Interviewer: What is the target, and where is its site?

Designer: It is a DUF86 domain-containing protein from Myxococcota. The site is mostly helical, with leucines and phenylalanines bordered by charged residues. The structures and binding effects here are computed predictions, not experimental results.

Interviewer: The target sequence is: MGFKEDHPEFQQLVRELMLLRQHNLGFKDGDPQDGLLFFAEAALVCLSLERFVRAVLGADAGEKDTLYNLLQKGVSKGLIRLPWEDQEEGIKKVSAVRNTLLHGNYEQAARDAGCASPAEYFQKQFAGEVESMFKITDHLVKQIDPETGRPRPQEGTRS

The starting binder, our first template, is: DFEELFLEFLEDISSFVRDFVSSFFPDLDFDDPITQQLLKDFFDIFEDFFDDFFDRVFSGDPEEVLEELLDDFQSKLREKVDEYLPAESQ

Backbone model:
């Protein structure tokens, strides 16, 4: 079976992610009282990123793969490249955002970010981490040809 | 068509969450353990909602799917507020 037959919704997923990035639900107005809106945005972008990487991997995506596992597979197979020189560092940073939200480990997230408290973390760091997730998702979407589900011909590198 | 529906979906979610926050959580305290647990449960509810939407939007009538999911979503959020902050919900 070909990629399009296995992922009939892939072009819609790509458009979905592009529109999501453009829409940027809470950041345009910068209302700090919309903390819960940032959580909705975080859930949406993390889920969208996971769905996108699963579609790129196809049969290589395990049903129980975490976002960390999916990103690691995508990078190791040369299907995606994160915007870090050290790909493992990028994988860990992206995965940590998802893990913090999933487990509610806000005290640990604050400590890891050098914040004194969860309130400081959400005030100073969280919006930036959500914005980074949108930028990373946009970066990955642009690498993939929506017709084939494969990396676009390289710009500036041999392929 | 799908792009317009998806943008409308994003606007409906954004509008609902903003109104919901304004009605129930004008001063969230992220250092309060009760608030932190509520936020974790909200993340689960948001994730399930988006996952259900994406699973169903391609196989059904998108407008009907959206209406059903938004009603369920609103109910689940209100139930969580009542569970954790009963005085706030009165």
């Amino acid at each position: 079976m070909g990629f399009k037959e296995d992922h009939p919704e892939f072009q819609q997923l790509v458009r979905e992610l592009m529109l999501l990035r453009q829409h940027n639900l809470g950041f345009k107005d910068g209302d700090p009282q919309d903390g819960l809106l940032f959580f909705a945005e975080a859930a949406l972008v993390c889920l969208s990123l996971e769905r996108f990487v699963r579609a790129v991997l196809g049969a290589d995506a395990g049903e129980k793969d975490t976002l960390y596992n999916l990103l690691q597979k995508g990078v190791s197979k040369g299907l995606i490249r994160l915007p870090w020189e050290d790909q493992e560092e990028g994988i860990k940073k992206v995965s940590a955002v998802r893990n913090t939200l999933l487990h509610g480990n806000y005290e640990q997230a604050a400590r890891d970010a050098g914040c004194a408290s969860p309130a400081e973390y959400f005030q100073k760091q969280f919006a930036g981490e959500v914005e980074s997730m949108f930028k990373i998702t946009d970066h990955l979407v642009k690498q993939i040809d929506p017709e084939t589900g494969r990396p676009r011909p390289q710009e500036g590198t041999r392929s | 068509d799908f792009e317009e529906l998806f943008l409308e979906f994003l606007e409906d979610i954004s509008s609902f969450v903003r109104d919901f926050v304004s009605s129930f959580f004008p001063d969230l305290d992220f250092d309060d353990p009760i608030t932190q647990q509520l936020l974790k449960d909200f993340f689960d509810i948001f994730e399930d909602f988006f996952d259900d939407f994406f699973d169903r939007v391609f196989s059904g009538d998108p407008e009907e799917v959206l209406e059903e999911l938004l009603d369920d979503f609103q109910s689940k959020l209100r139930e969580k507020v009542d569970e954790y902050l009963p005085a706030e919900s009165q």

What do binder mutations V17L and D51N do?

Designer: They are predicted to weaken binding greatly. V17 rests on target L36 and L37, while D51 only grazes target L47. The variant has no reliable pose to explain the drop.

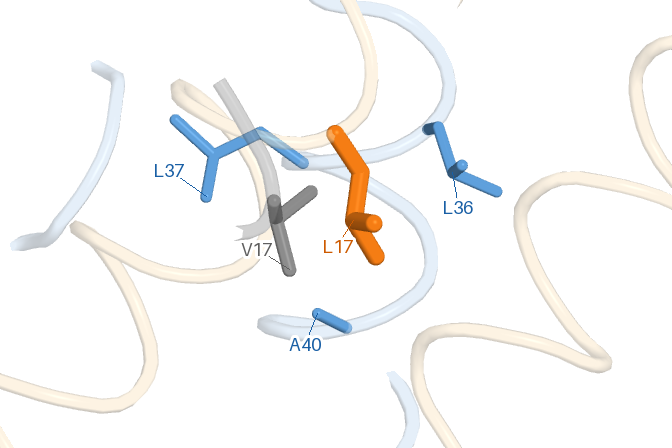
V17L laid onto the template's pose near target L36, L37 and A40, with the old side chain gray, the new orange and target residues blue. Each close-up shows one of several predicted models, with close polar atoms joined by dashes; the discussion ignores those that don't recur across predictions.

Interviewer: And V17L with L39F?

Designer: This variant is predicted to bind better and becomes the template. Binder L17 keeps the contacts with target L36 and L37. Binder F39 still meets target L36 and F39 but leaves Y106. Larger nonpolar side chains may fill this patch better, and D51N now looks the likelier cause of the earlier drop.

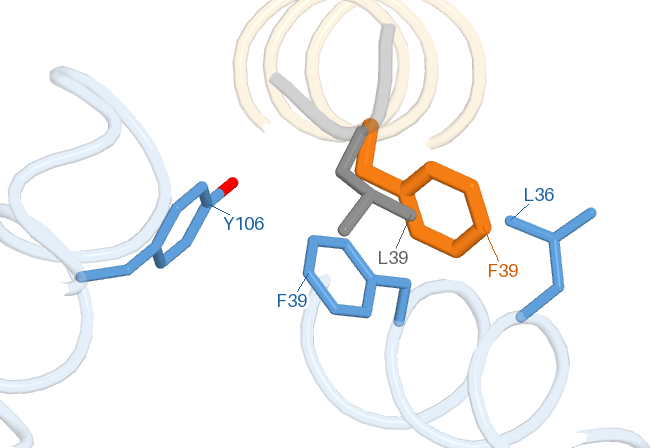
L39F with target L36, F39 and Y106.

Interviewer: What about F42N and F53K?

Designer: The variant is far inferior by the score. F42 lies against target L36, and F53 brushes target E16. No dependable pose emerges, but losing these phenylalanines may disturb the interface or the binder's own core.

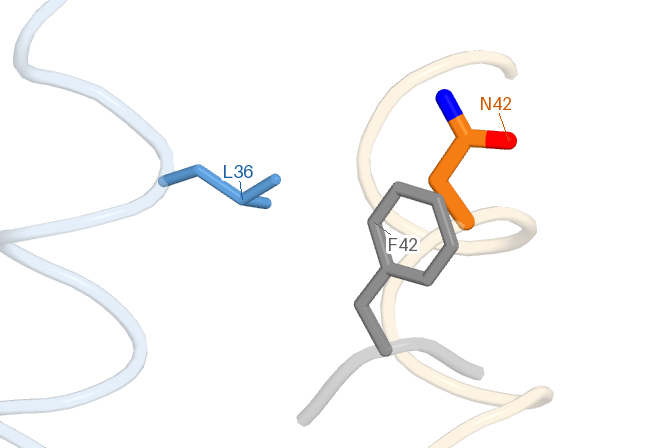
F42N laid onto the template's pose beside target L36.

Interviewer: E11R and V21Q?

Designer: The modelled interaction gets stronger, and both carry forward. Position 11 makes no lasting contact either way. Q21 keeps valine's packing on target Q33 and L36 and adds hydrogen bonds to the backbone of P32, Q33, G35 and L36. Its amide probably suits these exposed backbone groups, though its effect isn't isolated.

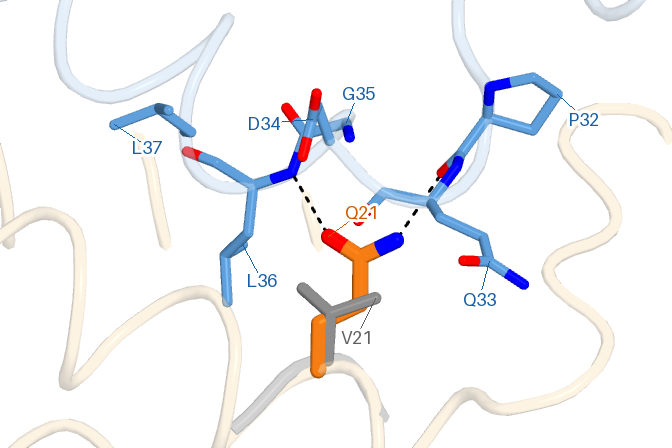
V21Q with target P32 through L37.

Interviewer: How do F30Y and F39D fare?

Designer: Predicted binding is much worse. In the template, F30 sits on target F39, P118, A119 and F122, and binder F39 on target L36 and F39. The variant's pose is uncertain, but burying aspartate among nonpolar groups would probably be costly.

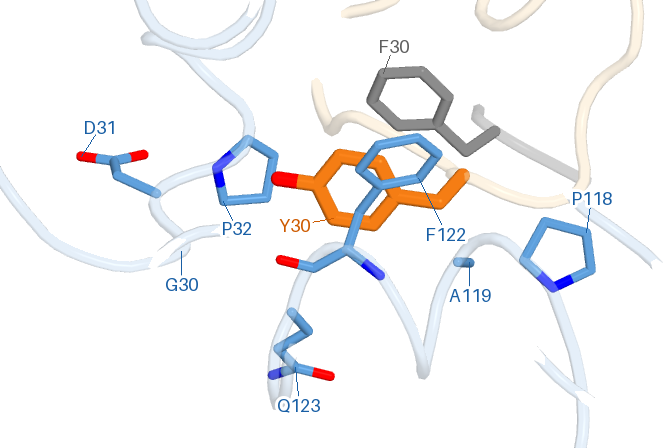
F30Y laid onto the template's pose near target P32, P118, A119 and F122.

Interviewer: And F46Y with F54Y?

Designer: The modelled interaction gets weaker. Position 46 gives up target L36 and F39, keeping A40 and adding A43. Y54 hydrogen bonds to target E16 but loses L44 and L47. The hydroxyls may pull these rings away from nonpolar surface.

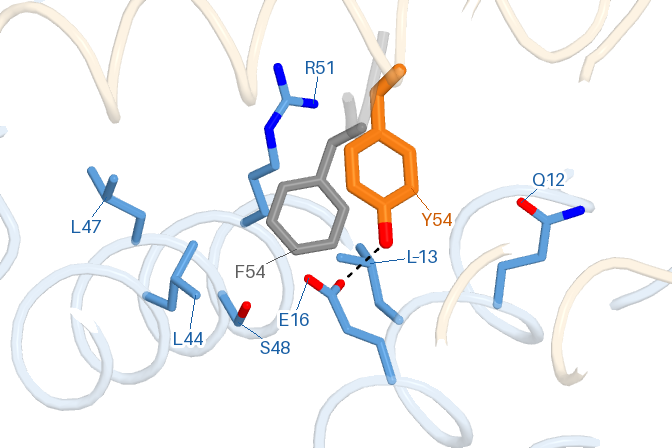
F54Y with target L13, E16, L44, L47 and R51.

Interviewer: F6Y and F30K?

Designer: Predicted binding is about the same, so the template stays. Y6 extends from target E16 to L19 and L20. K30 keeps target A119 and F122, loses F39 and P118, and forms a salt bridge with D34. Binder R18 loses its own bridge to D34, so gains and losses may cancel.

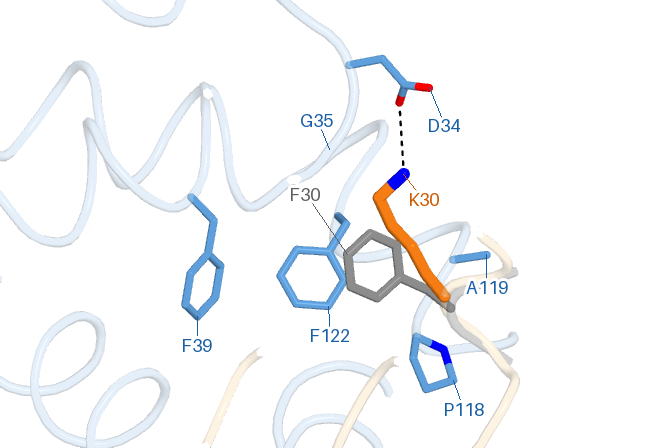
F30K with target D34, A119 and F122.

Interviewer: What about E3K with F30Y?

Designer: The pair is roughly level by the score and isn't kept. Position 3 swaps a salt bridge with target R15 for one with E16. Y30 leaves target F39 and P118 and hydrogen bonds to the P32 backbone, a bond binder Q21 loses. Since tyrosine is tolerated here, F39D probably caused the earlier drop.

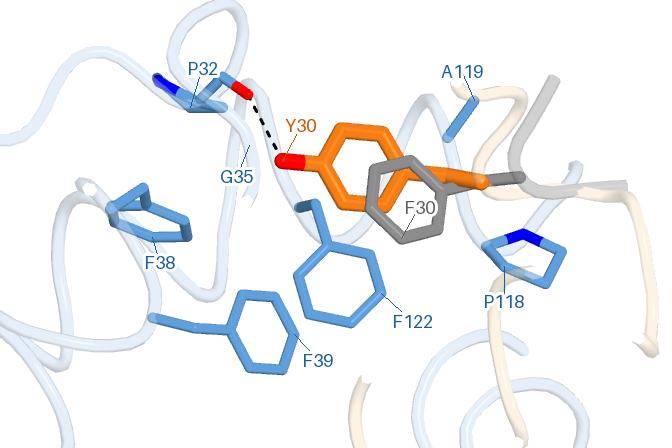
F30Y with target P32, A119 and F122.

Interviewer: F50H and F53L?

Designer: They are predicted to strengthen binding, giving a new template. F50 lies on target A40, A43 and L44. H50 keeps L44, reaches L47 and R51, and hydrogen bonds to both the side chain and backbone of S48. A polar ring seems suited to this boundary between nonpolar and polar surface. L53 only skims target L13, where F53 has no steady contact, but it may contribute too.

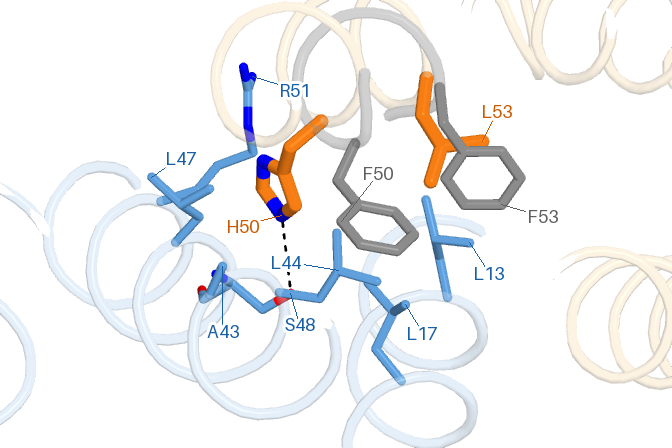
F50H and F53L with target L13, L44, L47, S48 and R51.

Interviewer: Then L17G and F46M?

Designer: The modelled interaction gets far weaker. Glycine loses target L37 and hardly reaches L36, while M46 trades target F39 for L44. Binder Q21 also loses contacts with target G35 and L36. Glycine plausibly leaves a gap and loosens the helix, though methionine may share the blame.

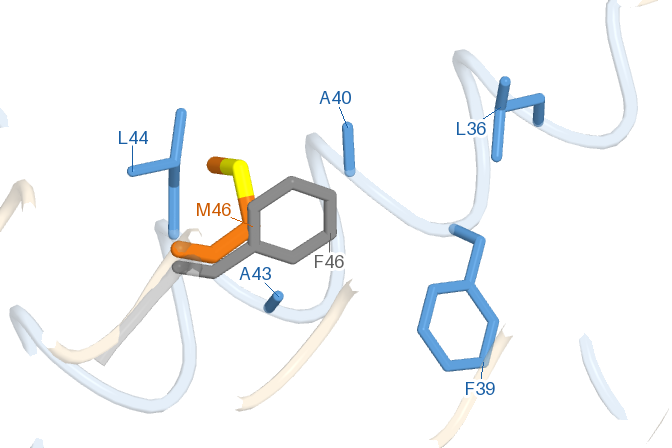
F46M with target F39, A40, A43 and L44.

Interviewer: S14E and S15D?

Designer: Predicted binding is essentially unchanged, and neither is retained. E14 stays on target L37 and adds a hydrogen bond to H23, while position 15 remains out of contact. Binder D55 loses its salt bridge with target R51, perhaps offsetting the gain.

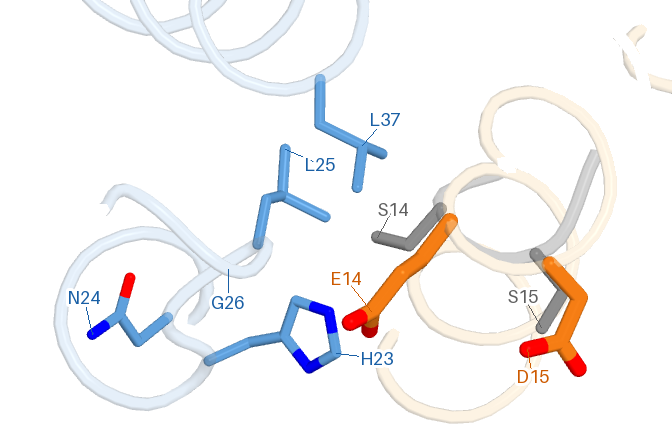
S14E and S15D with target H23 and L37.

Interviewer: How about H50V and F58V?

Designer: This variant is inferior by the score. V50 keeps only target L47, losing L44, R51 and the hydrogen bonds to S48. V58 stays on target E9 but exchanges L13 for Q12. Valine is short and its side chain cannot hydrogen bond, which may explain the decline.

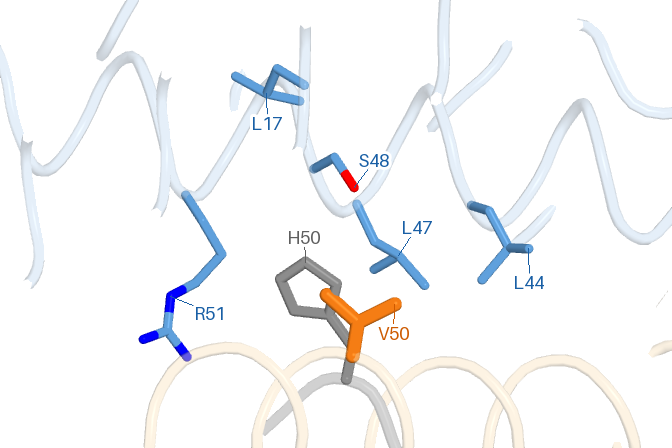
H50V with target L44, L47, S48 and R51.

Interviewer: L7H and D31Y?

Designer: They are predicted to weaken binding. H7 hydrogen bonds to target E16 and touches L19, where leucine has no steady contact. Y31 lies against target E107, S117 and P118 but loses aspartate's hydrogen bonds to S117 and the A119 backbone. Those bonds may anchor the binder's loop better than bulk does.

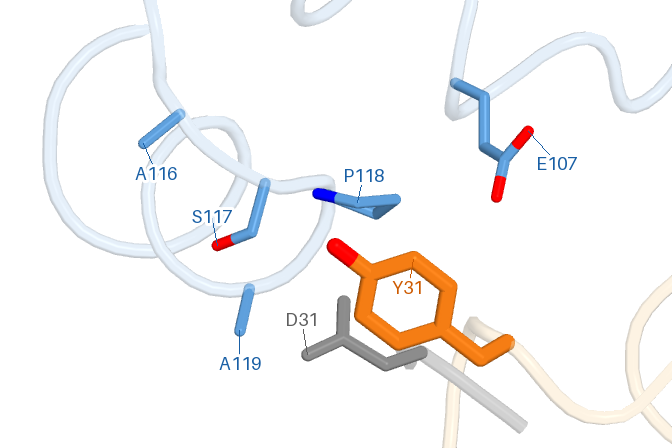
D31Y with target E107, S117, P118 and A119.

Interviewer: And F39L with V57I?

Designer: The modelled interaction is about as strong, and the template stands. Binder L39 keeps target F39 and trades L36 for Y106, while I57 loses valine's faint contact with target L13. Position 39 apparently accepts either leucine or phenylalanine.

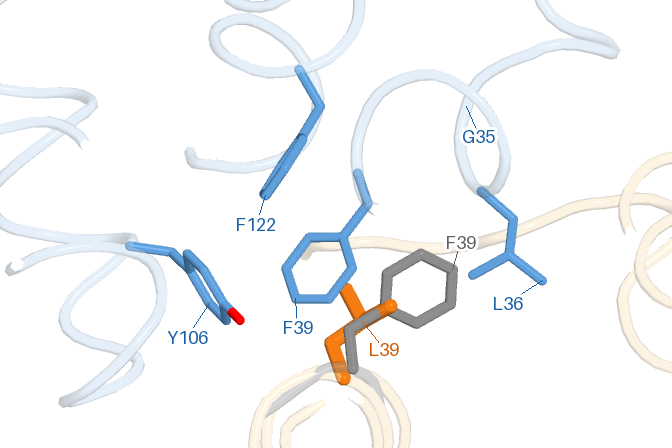
F39L with target L36, F39 and Y106.

Interviewer: F30W and F58W?

Designer: The variant is comparable by the score and isn't adopted. W30 adds target F39 to P118, A119 and F122, while W58 moves from target E9 and L13 to Q12. Together, the bigger rings bring no evident benefit.

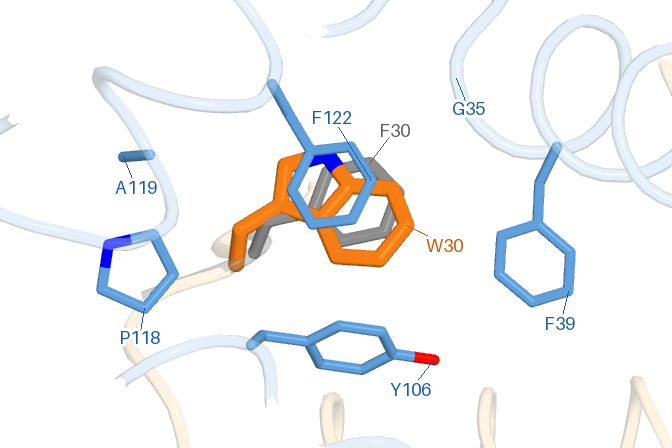
F30W with target F39, P118, A119 and F122.

Interviewer: Which design is best overall?

Designer: The one carrying E11R, V17L, V21Q, L39F, F50H and F53L. It is predicted to bind far better than the start, with a confidently modelled interface.

Its sequence is: DFEELFLEFLRDISSFLRDFQSSFFPDLDFDDPITQQLFKDFFDIFEDFHDDLFDRVFSGDPEEVLEELLDDFQSKLREKVDEYLPAESQ

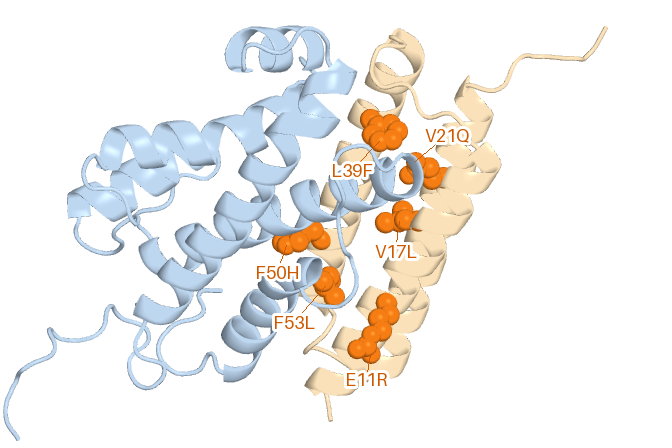
The final complex, with the target pale blue, the binder pale orange and side chains differing from the start as orange spheres.

Interviewer: What does this target want from a binder?

Designer: The predictions favor nonpolar side chains at binder positions 17, 39, 42, 43 and 46, covering target L36, L37, F39, A40 and A43, plus binder F54 against target L13 and its neighbors. Around these, they favor hydrogen bonding from binder Q21 to the backbone near target G35, H50 to target S48, and D31 to target S117 and A119. Binder R18 pairs with target D34, E47 with target R98, and D51 and D55 with target R51. Position 30 tolerates several large side chains.

With the caution that mutations come in pairs, the predictions disfavor glycine at binder position 17, aspartate at 39, asparagine at 51, polar replacements at 42 and 53 together, tyrosines at 46 and 54 together, and giving up the hydrogen bonds at 31 or 50.